# Fitting a helical minibinder to a TrmB family regulator

How can a binder cover nonpolar side chains while also satisfying the charges and backbone groups beside them? That is the problem posed by this site on a TrmB family transcriptional regulator from Nocardia, where leucines and a cysteine lie close to arginines and exposed main chain.

Target sequence: MAFAEPEAKVLGALSTLDPSQALTARQLCRAIRLPENSIHRVLLRFSRTGLAMSTLQGPARWRCTDCGRLAITRPVYSDYVRTRP

Starting minibinder, 77 residues: SGMTHLEIMKRFLSLDERGQRRFGRRQIRRSTRRLRILRRALRRSSSGSRRAHLRQAIQENEHSVFWLEEQLEELDA

This is the structural model for those sequences.
Amino acid sequence: MAFAEPEAKVLGALSTLDPSQALTARQLCRAIRLPENSIHRVLLRFSRTGLAMSTLQGPARWRCTDCGRLAITRPVYSDYVRTRP
Amino acid sequence: SGMTHLEIMKRFLSLDERGQRRFGRRQIRRSTRRLRILRRALRRSSSGSRRAHLRQAIQENEHSVFWLEEQLEELDA
Repeated sequence: MAFAEPEAKVLGALSTLDPSQALTARQLCRAIRLPENSIHRVLLRFSRTGLAMSTLQGPARWRCTDCGRLAITRPVYSDYVRTRP
Repeated sequence: SGMTHLEIMKRFLSLDERGQRRFGRRQIRRSTRRLRILRRALRRSSSGSRRAHLRQAIQENEHSVFWLEEQLEELDA
């Protein structure tokens, strides 16, 4: 199983955040240069599969779960998690 | 069994393609059956703490079913 590039980029970005950090879809859009609509679609898919979760109040702020970290930390995805610009 | 979503993912990812298909289909059936039981229990429960526990278990099983369905669809592509 492999993530499509947009999915790997989004989950990879979330997985490299410090534990206290979470990003809005708009912040992800700016960081990854994907359409915000695409980022929302990916995030909802991750929510359904338990790979990412959001805050319930205010603007949704997203973070990676342990399951998401397992999924993206595999060697095939090392380019998305090793180095952040 | 009463595996968590994380444990299910670890088990699935450790298998070769044939094992993934067999485990994935079997686990989807188990988790789907558990969802029916849990949802029925939730409808009949009036305790706030029991309802919260049931909602958590339902979410856990839903995550696994959705995730495994995606993996099996990918294998069939």

All structures and binding effects described here come from computation, and none has been measured. Each variant is made from the working design, the best so far, and compared with it.

## The two contact helices

The binder meets the target through helices 1 and 3. The first variant changes its Glu70 and Glu74, both in helix 3, to Leu. Glu70 forms a salt bridge with target Arg45, while Glu74 only grazes target Met1 and Ala2. The variant ranks far worse. No reliable bound arrangement emerges, plausibly because leucine cannot pair with the arginine's charge.

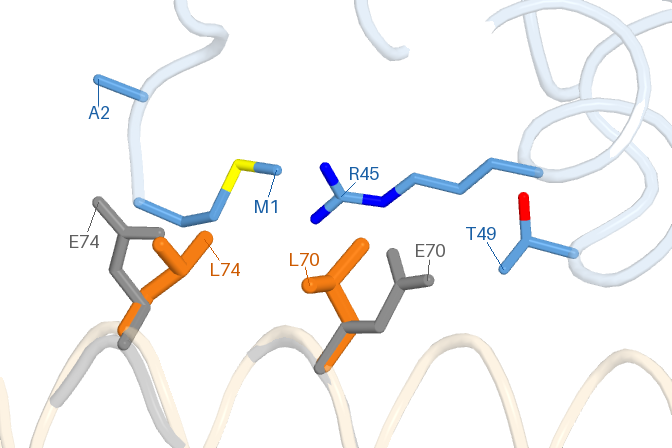
Binder Glu70 and Glu74 to Leu, overlaid on the working pose near target Met1, Ala2 and Arg45, with old side chains gray, new ones orange and target residues blue. Dashes in these pictures mark polar contacts in a single prediction; the text goes by what most predictions agree on, which may be fewer bonds.

In helix 1, Leu6 to Met comes with Met9 to Leu. Leu6 rests against target Asp66, Cys67 and Leu70, and Met9 against target Leu51, Cys67 and Leu70. A much weaker binder is expected. Met6 keeps the same partners while Leu9 reaches only target Cys67, but either substitution could be responsible.

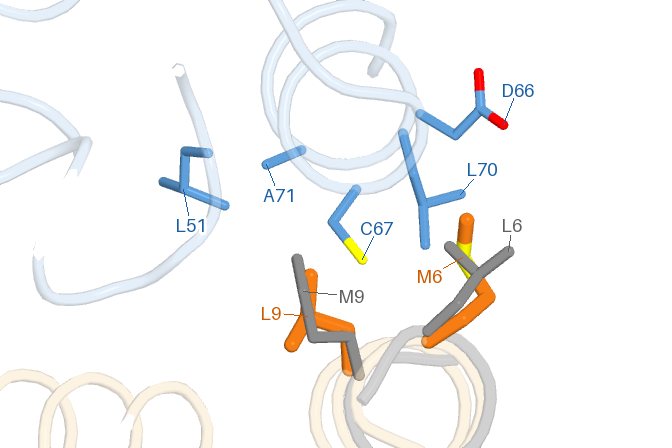
Binder Leu6 to Met and Met9 to Leu, beside target Leu51, Asp66, Cys67 and Leu70.

Next come Leu13 to Asn, at a helix 1 contact with target Leu70, and Glu70 to Phe, at the bridge to target Arg45. Together they are expected to hurt greatly. The binder's placement becomes uncertain, perhaps because it surrenders both a nonpolar contact and a charge pair.

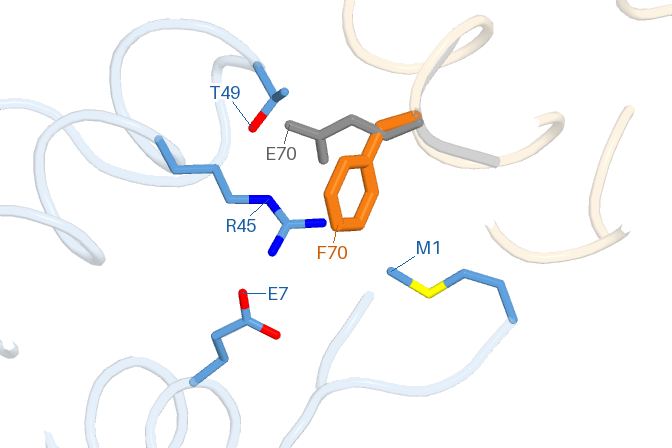
Binder Glu70 to Phe, overlaid on the working pose near target Arg45.

Leu13 to Tyr and Phe66 to His alter binder residues that touch target Leu70 and Arg48, respectively. This pair ranks far worse. Without a dependable model of the complex, contacts cannot explain why.

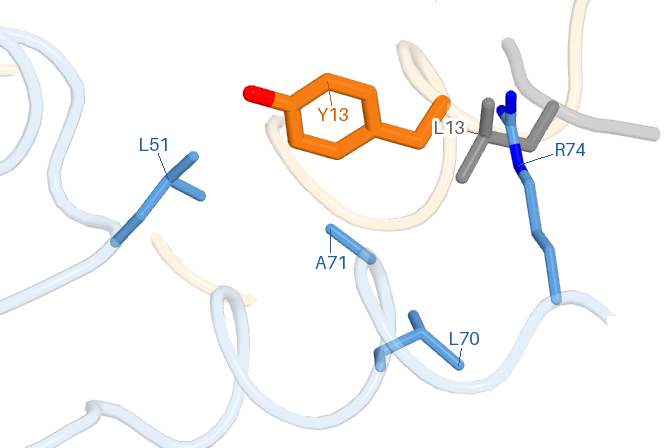
Binder Leu13 to Tyr, beside target Leu70 and Arg74.

Phe66 to Trp and Glu70 to Tyr put larger aromatic groups where the binder meets target Arg48 and Arg45. The variant is expected to be a far weaker binder. Its position is unresolved; rings can stack against arginine, but these may not make up for the lost salt bridge.

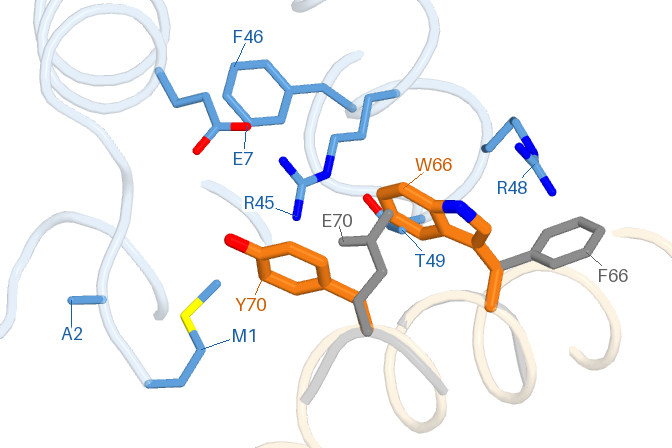
Binder Phe66 to Trp and Glu70 to Tyr, overlaid on the working pose near target Arg45 and Arg48.

## Helix 1 and the patch around target Cys67

Leu6 to Met now appears alone, at the contact with target Asp66, Cys67 and Leu70. It ranks far worse, and no trustworthy pose results. Branched leucine may fit this surface better than flexible methionine does.

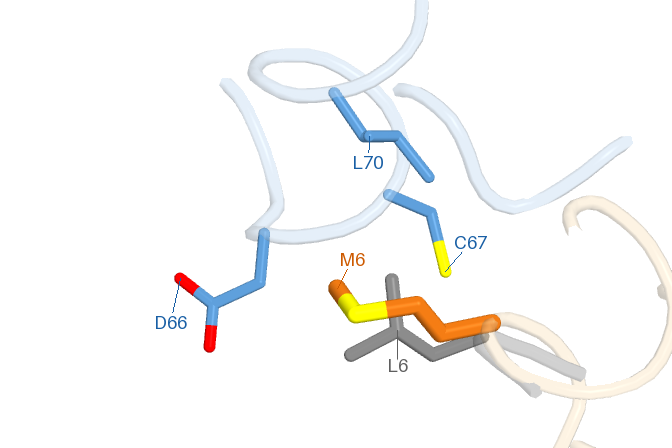
Binder Leu6 to Met, beside target Asp66, Cys67 and Leu70.

Met9 to Leu, also alone, shortens the side chain spanning target Leu51, Cys67 and Leu70. The ranking is about the same, and the working design keeps Met9. Leu9 touches only target Cys67, so the other contacts seem dispensable. This points to Met6 as the problem in the earlier pair.

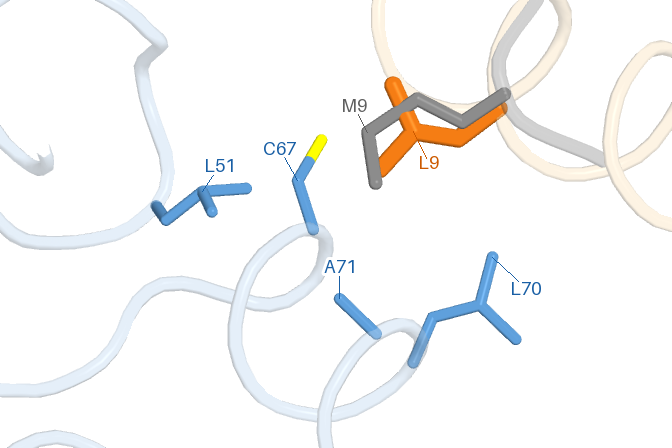
Binder Met9 to Leu, beside target Leu51, Cys67 and Leu70.

Leu6 to Val trims the side chain lying against target Asp66, Cys67 and Leu70. This is expected to hurt. Valine retains only the cysteine contact, probably for lack of reach. Taken with the methionine result, this suggests that position 6 depends on shape as well as hydrophobicity.

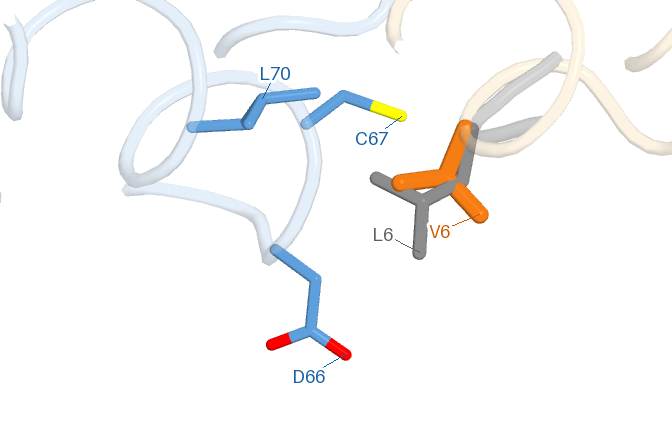
Binder Leu6 to Val, beside target Asp66, Cys67 and Leu70.

## Helix 3 and the surface around target Arg48

Phe66 to His, by itself, replaces the ring resting on target Arg48. It ranks better and joins the working design. His66 still lies against the arginine and adds a hydrogen bond to it, a likely benefit of a ring containing nitrogen. In hindsight, Tyr13 probably explains why the earlier pairing fared poorly.

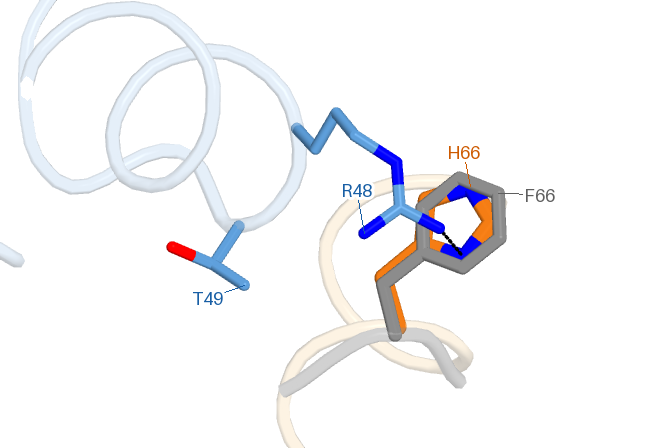
Binder Phe66 to His, beside target Arg48 and Thr49.

Trp67 to Val is combined with Glu74 to Ile. In the working design, Trp67 covers target Thr49 and Glu74 hydrogen-bonds to the backbone of target Ala2. Much weaker binding is expected. The complex cannot be modelled with confidence, which could reflect the loss of the broad ring, the hydrogen bond or both.

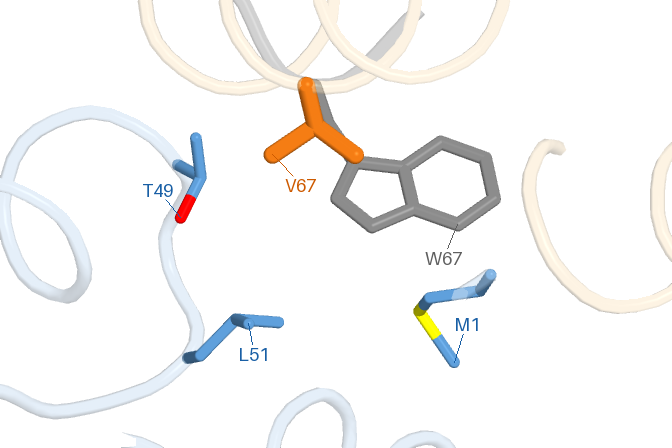
Binder Trp67 to Val, overlaid on the working pose near target Met1, Thr49 and Leu51.

Another variant makes His63 to Gln and Gln71 to Arg. His63 hydrogen-bonds to the backbone of target Ser47 and nestles against target Thr49 and Gly50, while Gln71 touches target Met1. The result ranks far worse, with no clear placement. Glutamine may miss histidine's geometry, or the added arginine may be unwelcome near an already positive surface.

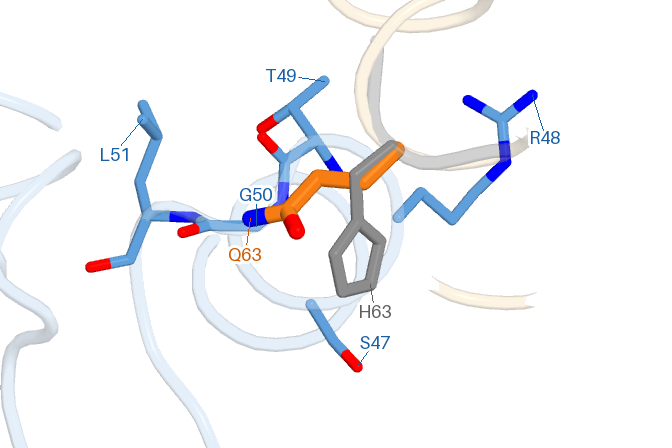
Binder His63 to Gln, overlaid on the working pose near target Ser47, Thr49 and Gly50.

## The ends of the contact surface

Leu13 to Phe enlarges the helix 1 contact with target Leu70. It is expected to hurt badly, and the bound geometry is uncertain. Since phenylalanine is also nonpolar, size or shape is the likelier cause, consistent with the tyrosine variant.

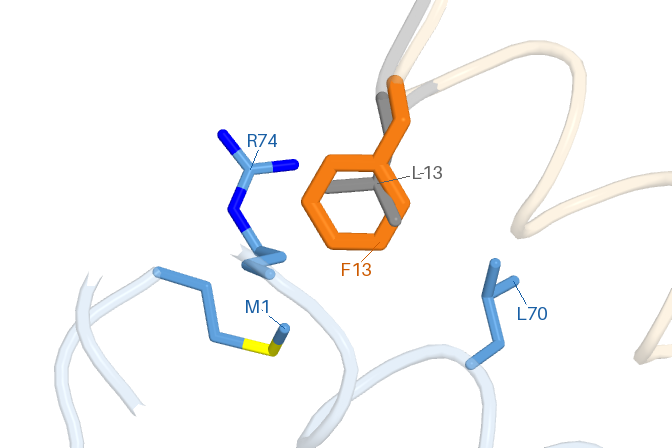
Binder Leu13 to Phe, overlaid on the working pose near target Leu70 and Arg74.

His63 to Leu replaces the helix 3 ring that meets target Ser47, Thr49 and Gly50. The variant ranks far worse and yields no convincing complex. Leucine's side chain cannot make the hydrogen bond to the target backbone, and the earlier glutamine pairing hints that polarity alone may not suffice.

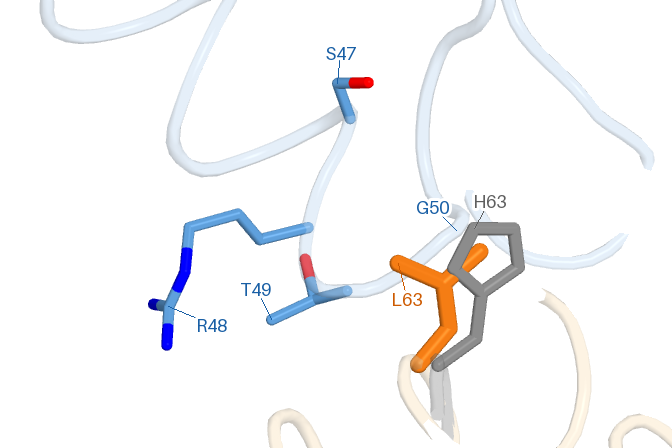
Binder His63 to Leu, overlaid on the working pose near target Ser47, Thr49 and Gly50.

Asp76 to Asn neutralizes a residue near the binder's C-terminus that has no lasting target partner. Predicted binding is essentially unchanged, and Asp76 stays. Asparagine finds no regular partner either, which probably explains the indifference.

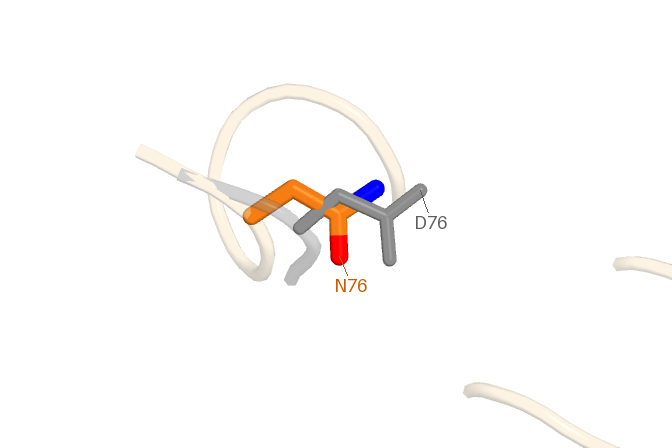
Binder Asp76 to Asn, with no target residue close enough to draw.

Glu74 to His replaces the carboxylate bonded to the backbone of target Ala2. A far weaker binder is expected. No pose is well supported, and histidine may lack the reach or charge to hold the start of the target chain.

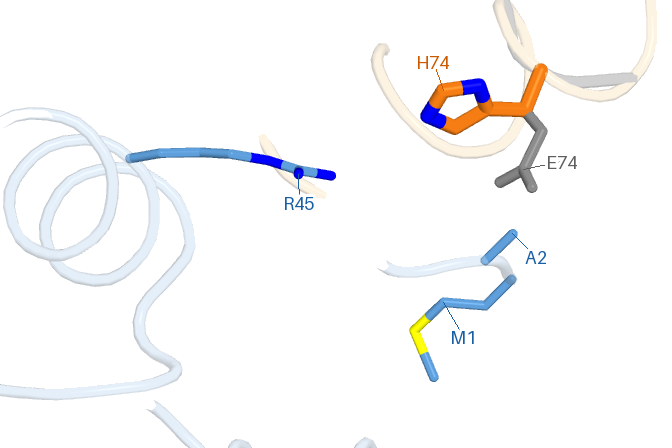
Binder Glu74 to His, overlaid on the working pose near target Met1, Ala2 and Arg45.

## Polar contacts around target Thr49, Met1 and Arg45

His5 to Gln in helix 1 accompanies Gln71 to Ser in helix 3. His5 hydrogen-bonds to the backbone of target Thr49 and touches target Cys67, while Gln71 leans on target Met1. This variant ranks better, and both substitutions enter the working design.

Gln5 preserves the histidine's contacts, and Ser71 stays against target Met1 while adding a hydrogen bond to its backbone. Elsewhere, binder His66 gains contact with target Thr49, and binder Glu70 gains a salt bridge to target Arg48. The small serine may let helix 3 settle more snugly, though neither substitution is tested alone.

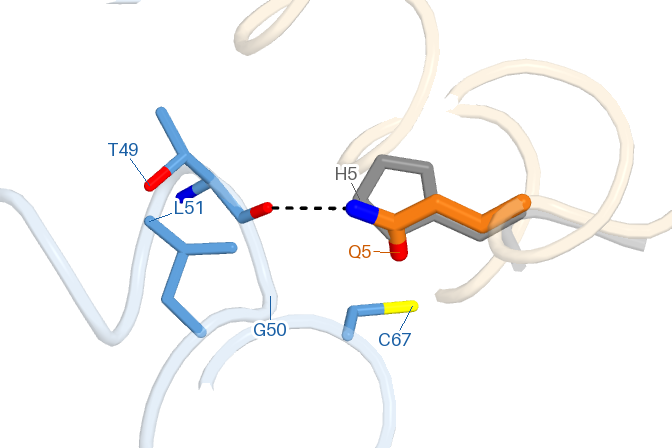
Binder His5 to Gln, beside target Thr49 and Cys67.

Glu70 to Asp shortens the acid bridging target Arg45 and Arg48, while Ser71 to Asp puts a charge on the residue bonded to target Met1. The combination ranks far worse. Asp70 bridges only to target Arg45, Asp71 merely brushes target Met1, and binder Trp67 loses contact with that methionine. Extra negative charge apparently cannot replace good geometry.

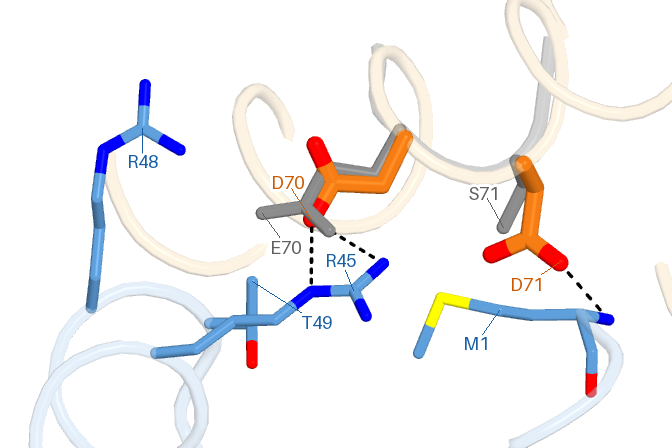
Binder Glu70 and Ser71 to Asp, beside target Met1, Arg45 and Arg48.

## The interface as a whole

The best design carries His5 to Gln, Phe66 to His and Gln71 to Ser. It ranks far better than the start, and its interface is predicted with confidence.

Final sequence: SGMTQLEIMKRFLSLDERGQRRFGRRQIRRSTRRLRILRRALRRSSSGSRRAHLRQAIQENEHSVHWLEESLEELDA

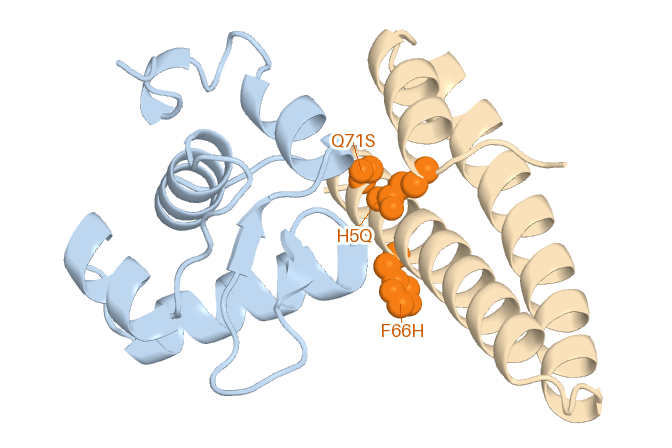
The final complex, with the target pale blue, the binder pale orange and side chains that differ from the start as orange spheres.

On binder helix 1, the predictions favor leucines at positions 6 and 13 against the patch around target Leu70. Position 9 accepts methionine or leucine, and a polar side chain at position 5 bonds to the backbone of target Thr49.

On helix 3, they favor histidines at positions 63 and 66 for the backbone of target Ser47 and Arg48. They also favor long acids, with Glu70 spanning target Arg45 and Arg48, and Glu74 linking target Arg45 to the backbone of target Ala2. Broad Trp67 covers target Met1, Thr49 and Leu51, and small Ser71 bonds to target Met1. The evidence for binder positions 67, 70 and 71 comes only from paired substitutions.

The predictions argue against reshaping the two leucines, removing or shortening the glutamates, and trading hydrogen-bonding side chains for nonpolar bulk.